The target is the toxin YoeB from the Parcubacteria group, or possibly one domain of it. Its site is a stretch of largely hydrophobic strands bordered by loops, one rich in lysine and glutamate.

Target sequence: MLIIYPSKKFEKSYKQLPKQIKIKAKQKDLIFRENPFDSRLKTHKLKGELKECYAYSVDYSYRVLFHFINRKTVLYLDIGTHRIYQ

Starting nanobody (VHH): QVQLQESGGGLVQAGGSLRLSCAAAGRGFSDYSFGWFRQAPGKEREFVGTMLWGLGKTYYADSVKGRFIISRDNAKNTVYLQMNSLKPEDTAVYYCAATRARPSSSYPEVYWGQGTQVTVSS

Backbone model:
């Protein structure tokens, strides 16, 4: 099971989410902790300045941006719509 | 592939400071994010801090926040961990790790140094 460290940016963004998105995010977080590459997450690597980062889907609009600190440890960087990549 | 060698460990009194170095050899130093980990006797290896590639941002475990500072010198292919206000609880073997994300949806490449002992006496 993965160890998750949320950044301050992630915590701030999470607090601003709609209630129904917070519920979905908690459900996806449980799946992620067991297997970050579970197909339901649609986990993918990013490019450019974010090439050391990945994202997974909370739903069709919302994503979690994260970085593997190692294979067991993950830093949650942000959560939000695809604009968090910009 | 990168090879990592830590140095700068030693014995220090509580309240003191120590700077660890992680020298990287091999190609692609600028492609890696670097992190520091530590392992005390009988405990699992734990996260200390990391510096992300590209963004240049650093992130720290709560237990070291405000006391430890990560920096890098690209000219020397070296990452540093400045440890201030050291406590006996900081006693551990300190490891640096280099990570590089793989193109597919898979775990990153991870390379570890051999570790350097830090001992903080009361």
């Amino acid at each position: 099971m993965l160890i998750i460290y949320p950044s301050k940016k992630f915590e701030k963004s999470y607090k601003q989410l709609p209630k129904q998105i917070k519920i979905k995010a908690k459900q996806k977080d449980l799946i992620f902790r067991e297997n970050p590459f579970d197909s339901r997450l649609k986990t993918h690597k990013l490019k450019g300045e974010l090439k050391e980062c990945y994202a997974y889907s909370v739903d069709y609009s919302y994503r979690v941006l994260f970085h593997f600190i190692n294979r067991k440890t993950v830093l949650y960087l942000d959560i939000g719509t695809h604009r968090i990549y910009q | 592939q990168v090879q990592l060698q830590e140095s700068g460990g030693g014995l220090v009194q509580a309240g003191g400071s120590l700077r660890l170095s992680c020298a990287a050899a091999g190609r692609g130093f600028s492609d890696y994010s670097f992190g520091w980990f530590r392992q005390a006797p009988g405990k699992e290896r734990e996260f200390v801090g990391t510096m992300l590639w590209g963004l240049g941002k650093t992130y720290y475990a709560d237990s070291v926040k405000g006391r430890f500072i990560i920096s890098r010198d690209n000219a020397k292919n070296t990452v540093y961990l400045q440890m201030n206000s050291l406590k006996p609880e900081d006693t551990a073997v300190y490891y640096c790790a280099a990570t590089r994300a793989r193109p597919s949806s898979s775990y990153p490449e991870v390379y570890w140094g051999q570790g350097t002992q830090v001992t903080v006496s009361s």

All structures and binding changes here came from computational prediction, not laboratory measurement. Numbering is sequential along each chain, not by an antibody scheme.

In the starting design, the first lead, framework residues Phe37 and Phe47 rested on target Ile69. CDR2 reached from target Leu75 and Leu77 to the charged loop around Lys51, while CDR3 lay against target Phe37, Tyr54, Phe68 and Arg71.

## Candidate 1

Asp31Gln + Pro108Trp was predicted to bind far worse. Binder Asp31 had formed a salt bridge with target Lys51, while Pro108 sat against target Phe68 and hydrogen-bonded to Arg71 through its backbone. No reliable complex emerged, so lost charge pairing and crowding by tryptophan are only possible causes.

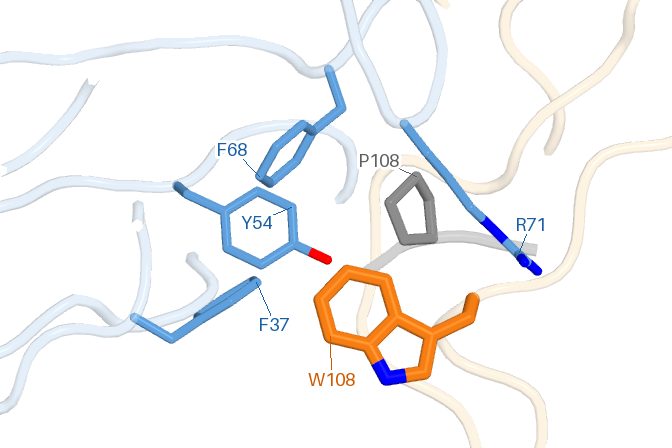
Pro108Trp overlaid on the lead's pose, with the old side chain gray, the new one orange, and target Phe37, Tyr54, Phe68 and Arg71 blue. Only one of the repeated predictions is pictured each time, with dashes for its possible hydrogen bonds; a bond that most other predictions lack is treated as absent in the text.

## Candidate 2

Arg100Ser + Ser106Thr left predicted binding essentially unchanged and was not kept. In CDR3, position 100 had no consistent contact either way. Position 106 still bonded to target Tyr54 through its backbone, which may explain why the extra methyl was tolerated.

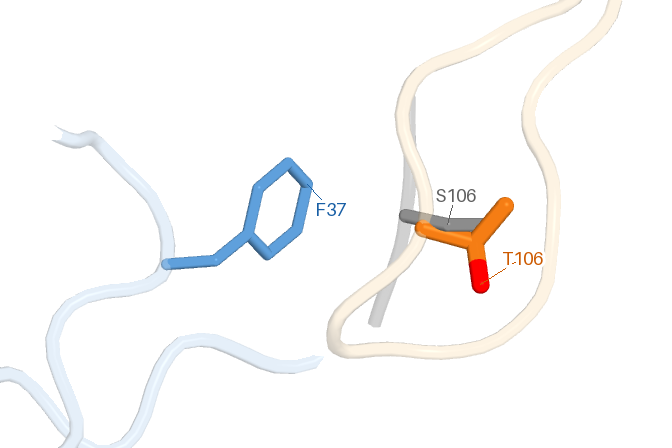
Ser106Thr beside target Phe37.

## Candidate 3

Leu52Phe + Tyr59Val was predicted to impair binding. In CDR2, Phe52 added target Cys53 to leucine's contacts with His67 and Leu77. Val59 held target Leu75 but lost Ser7 and Leu77, suggesting that it was too short to cover this surface.

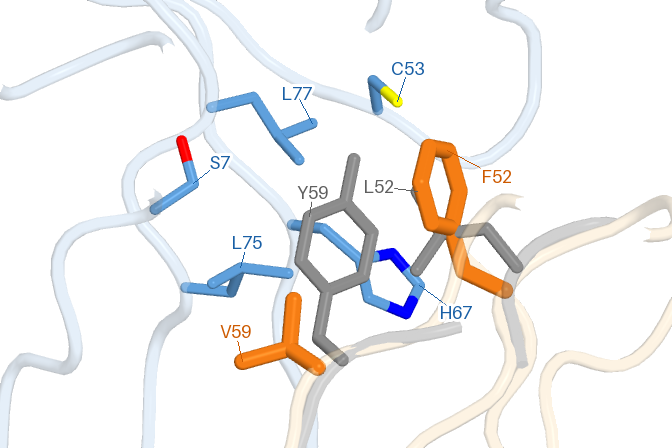
Leu52Phe + Tyr59Val with target Ser7, Cys53, His67, Leu75 and Leu77.

## Candidate 4

Thr50Ser + Thr99Ile was expected to be a much weaker binder. Thr50 in CDR2 had grazed target His67 and Leu75, and Thr99 in CDR3 had brushed target His67 through Asn70. The mutant could not be placed confidently, and those light contacts do not explain the loss.

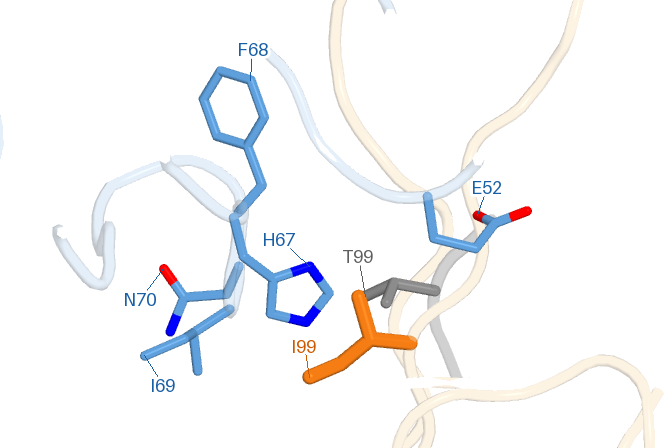
Thr99Ile near target Glu52 and His67 through Asn70.

## Candidate 5

With Arg100Val + Val110Ile, predicted binding stayed about the same, and the lead stood. Position 100 again made no lasting contact. The larger Ile110 in CDR3 settled against target Asn70, while binder Trp53 lost its packing on target Lys51, perhaps an even trade.

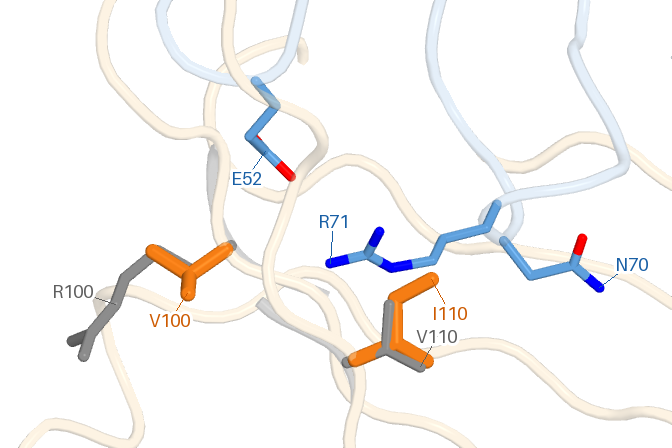
Arg100Val + Val110Ile with target Glu52, Asn70 and Arg71.

## Candidate 6

Ser33Asp + Thr99Tyr sharply reduced predicted binding, leaving no trustworthy pose. Ser33 in CDR1 had lain near target Glu52, where aspartate could be repelled. Tyrosine may also have been too large for the space beside target Ile69.

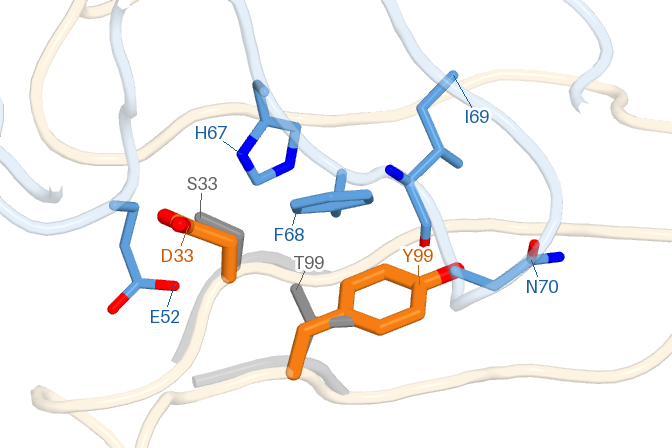
Ser33Asp + Thr99Tyr overlaid on the lead's pose, near target Glu52, His67 and Ile69.

## Candidate 7

Trp53Gln + Thr99Ile was predicted to bind better and became the current lead. Position 53 in CDR2 exchanged packing on target Lys51 for a backbone hydrogen bond to Glu52. Ile99 made hydrophobic contact with target Ile69, which threonine had only skimmed. Since Thr99Ile also appeared in candidate 4, the accompanying mutation evidently mattered.

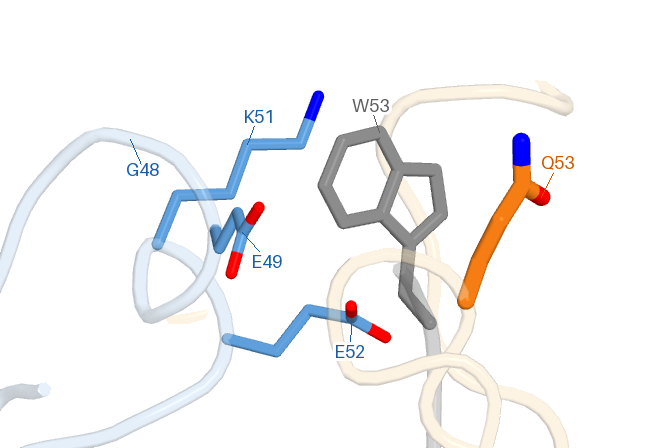
Trp53Gln beside target Gly48, Glu49, Lys51 and Glu52.

## Candidate 8

Gln53Arg + Ser106Gly was predicted to bind far worse than the new lead. Arg53 bonded to the backbone of target Gly48 but brought positive charge near Lys51, and binder Gly54 and Leu55 lost contacts with that loop. Gly106 kept the bond to target Tyr54. Repulsion or a looser CDR3 could be responsible.

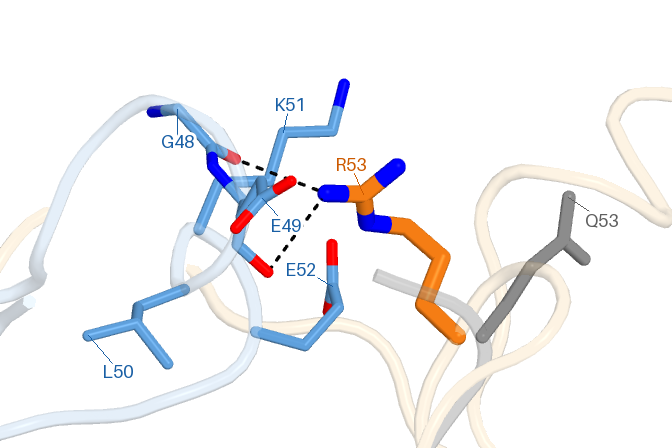
Gln53Arg against target Gly48 through Glu52.

## Candidate 9

Gln53Phe + Tyr59Met greatly reduced predicted binding. Phe53 leaned on target Glu52 without the earlier hydrogen bond, and Met59 gained target Tyr5 but lost Leu77. A nonpolar ring is probably a poor partner for a carboxylate, though either mutation could have contributed.

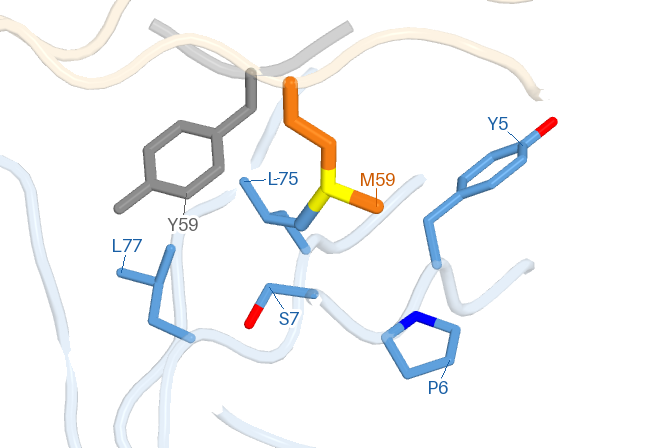
Tyr59Met with target Tyr5, Ser7, Leu75 and Leu77.

## Candidate 10

Thr50Ile + Ser104Gly was expected to be a weaker binder. Ile50 reached target Ile69, but Gly104 in CDR3 gave up serine's contact with target His44. Binder Gln53 and Gly54 lost their backbone bonds to target Glu52, and a new one from binder Ala101 apparently did not compensate.

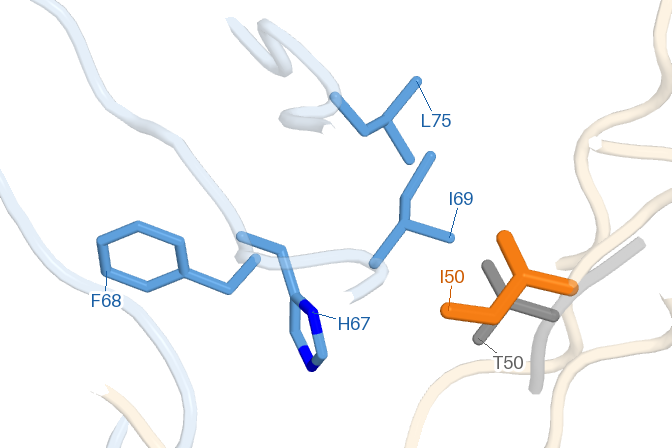
Thr50Ile among target His67, Phe68, Ile69 and Leu75.

## Candidate 11

Leu52Lys + Ser105Thr was predicted to impair binding severely, with no dependable pose. Leu52 had rested on target His67, whereas Ser105 in CDR3 hardly met the target. The cost of burying a charge against the strands is a plausible explanation.

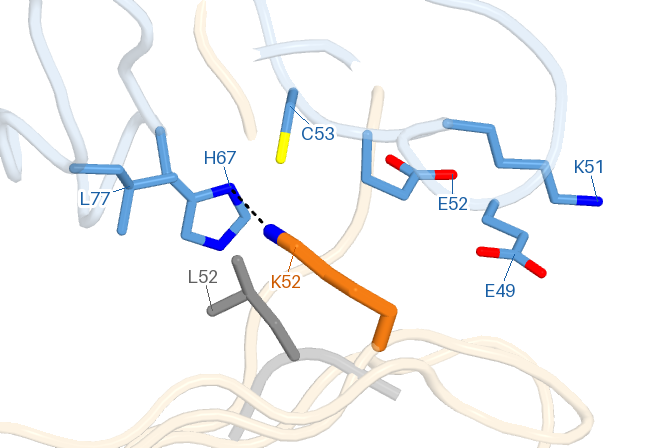
Leu52Lys near target Glu52, Cys53, His67 and Leu77.

## Candidate 12

Gly54Ala + Glu109Asp improved predicted binding, and both mutations were carried forward. Ala54 in CDR2 kept the backbone bond to target Glu52 and added packing on Glu49 and Lys51. Position 109 in CDR3 had no stable contact before or after, so the added methyl is the likelier contributor, although it was not tested alone.

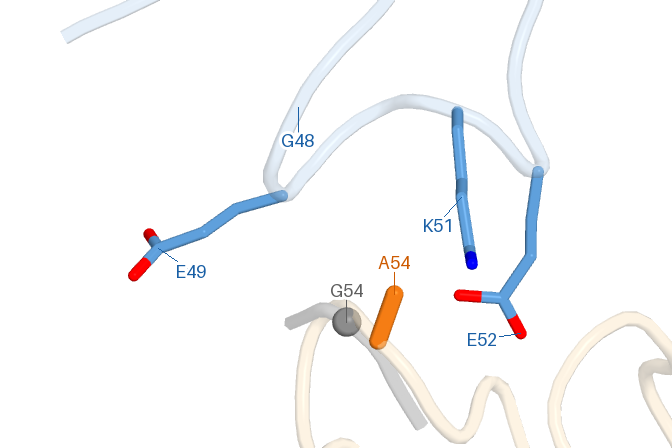
Gly54Ala beside target Gly48, Glu49, Lys51 and Glu52.

## Candidate 13

Ser33Ala + Gln53Trp was predicted to bind worse. Ser33 in the current lead hydrogen-bonded to target Glu52, whereas alanine could only pack there. Trp53 preserved the backbone bond to that glutamate, pointing tentatively to the missing serine hydroxyl.

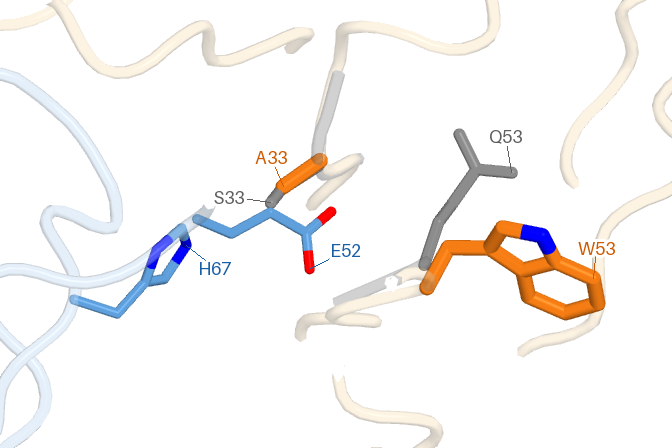
Ser33Ala + Gln53Trp with target Glu52 and His67.

## Candidate 14

Ser105Trp + Asp109Asn was expected to be a far weaker binder. Ser105 had only brushed target Phe37, and Asp109 had no regular partner. Tryptophan may have crowded the CDR3 loop, but there was no convincing complex to confirm this.

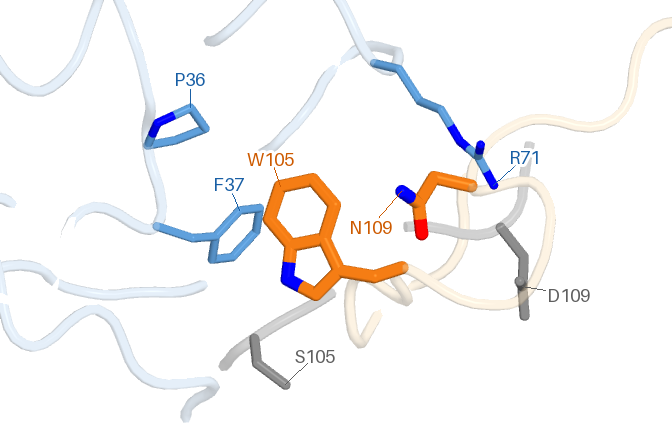
Ser105Trp + Asp109Asn overlaid on the lead's pose, near target Pro36, Phe37 and Arg71.

## Candidate 15

With Leu52Glu + Tyr107Trp, predicted binding fell steeply and the pose became uncertain. Binder Leu52 had touched target Glu52 and His67, so the mutation probably put two acids together. Tyr107 had nestled among target Pro36, Phe37, Phe68 and Arg71, where a larger ring might not fit.

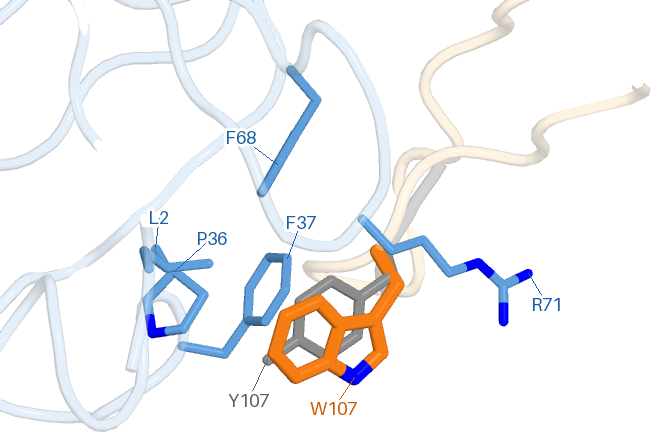
Tyr107Trp overlaid on the lead's pose, among target Pro36, Phe37, Phe68 and Arg71.

## Candidate 16

Ser105Thr + Tyr107Asp was predicted to bind much worse. Position 105 still just grazed target Phe37. Asp107 retained target Arg71 but lost Pro36, Phe37 and Phe68, suggesting that an acid near the arginine could not replace aromatic packing.

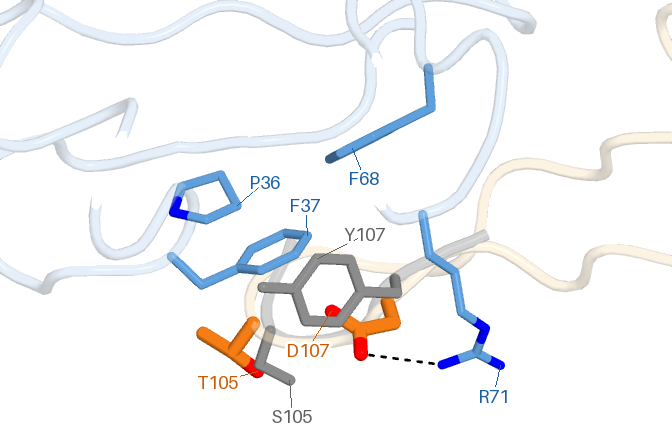
Ser105Thr + Tyr107Asp with target Pro36, Phe37, Phe68 and Arg71.

## Candidate 17

Ala101Gly + Pro103Asp was predicted to improve binding and became the current lead. In CDR3, Gly101 gave up alanine's packing on target Lys45, Glu52 and Tyr54, and binder Arg102 lost a backbone bond to that tyrosine. However, binder Ser104 gained a hydrogen bond to the backbone of target Lys45. Added flexibility may have let the loop resettle, and Asp103 may complement that lysine's charge, although it made only light contact.

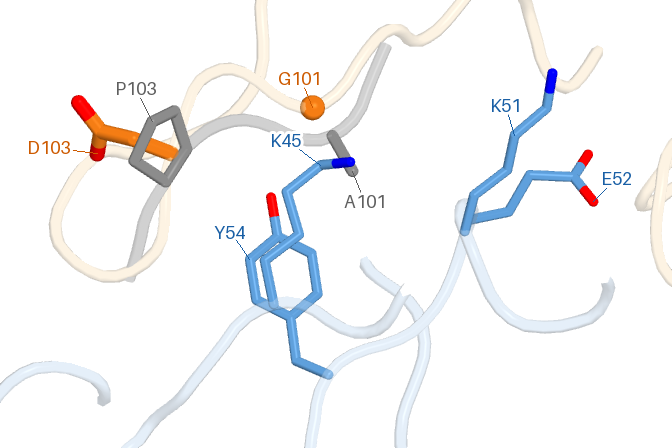
Ala101Gly + Pro103Asp near target Lys45, Lys51, Glu52 and Tyr54.

## Candidate 18

Leu52Phe + Tyr59Phe reduced predicted binding. Phe52 left target Glu52 for Leu75 and Leu77, while Phe59 traded target Leu77 for Tyr5 and Pro6. Binder Leu55 lost its backbone bonds to target Glu49 and Glu52, so more contact with the strands seemingly came at the charged loop's expense.

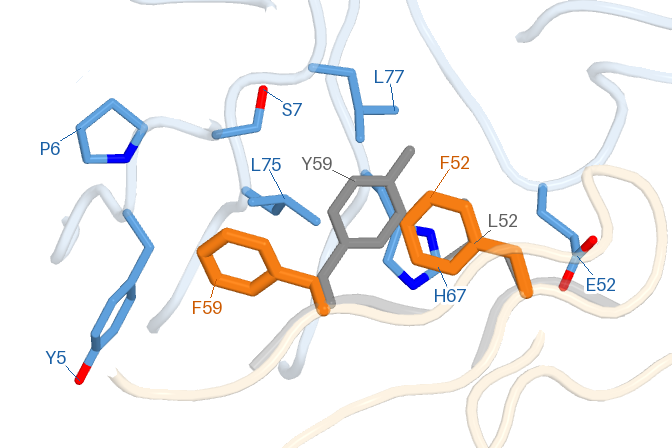
Leu52Phe + Tyr59Phe with target Tyr5, Pro6, Glu52, Leu75 and Leu77.

## Candidate 19

Ala54Gly + Asp103Pro, a double reversion, was predicted to bind far worse. Gly54 no longer packed on target Lys51, binder Leu55 lost both backbone bonds, and binder Ser104 lost its packing on target His44. Ala54 and Asp103 may help position their neighbors, but their effects were not separated.

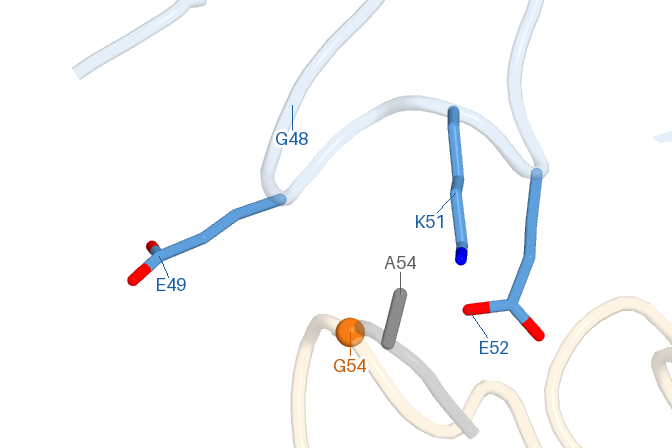
Ala54Gly beside target Gly48, Glu49, Lys51 and Glu52.

## What the predictions favor

Candidate 17 was the best design, predicted to bind far better than the start, with a confidently modelled interface. It carried Trp53Gln + Gly54Ala + Thr99Ile + Ala101Gly + Pro103Asp + Glu109Asp.

Final sequence: QVQLQESGGGLVQAGGSLRLSCAAAGRGFSDYSFGWFRQAPGKEREFVGTMLQALGKTYYADSVKGRFIISRDNAKNTVYLQMNSLKPEDTAVYYCAAIRGRDSSSYPDVYWGQGTQVTVSS

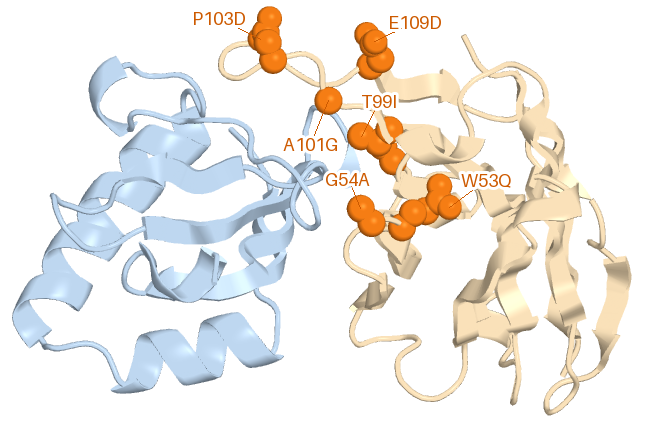
The final complex, with the target pale blue, the binder pale orange, and side chains that differ from the start as orange spheres.

Over the strands, the predictions favor hydrophobic coverage: binder Phe37, Phe47 and Ile99 on target Ile69, binder Leu52 on target His67, and binder Tyr59 across target Ser7, Leu75 and Leu77. Binder Tyr107 and Pro108 supply ring packing around target Phe68.

At the charged loop, they favor hydrogen bonds and modest side chains. Target Glu52 accepts bonds from binder Ser33 and the backbone of Gln53, Ala54 and Leu55. In CDR3, Gly101 and Asp103 together are preferred, with Ser104 meeting target His44 and Lys45.

Because mutations came in pairs, the cautions are inferences. The predictions argue against charge or an aromatic ring at binder position 52, arginine or aromatics at 53, replacing either Tyr59 or Tyr107, tryptophan at 105 or 108, and acids close to target Glu52.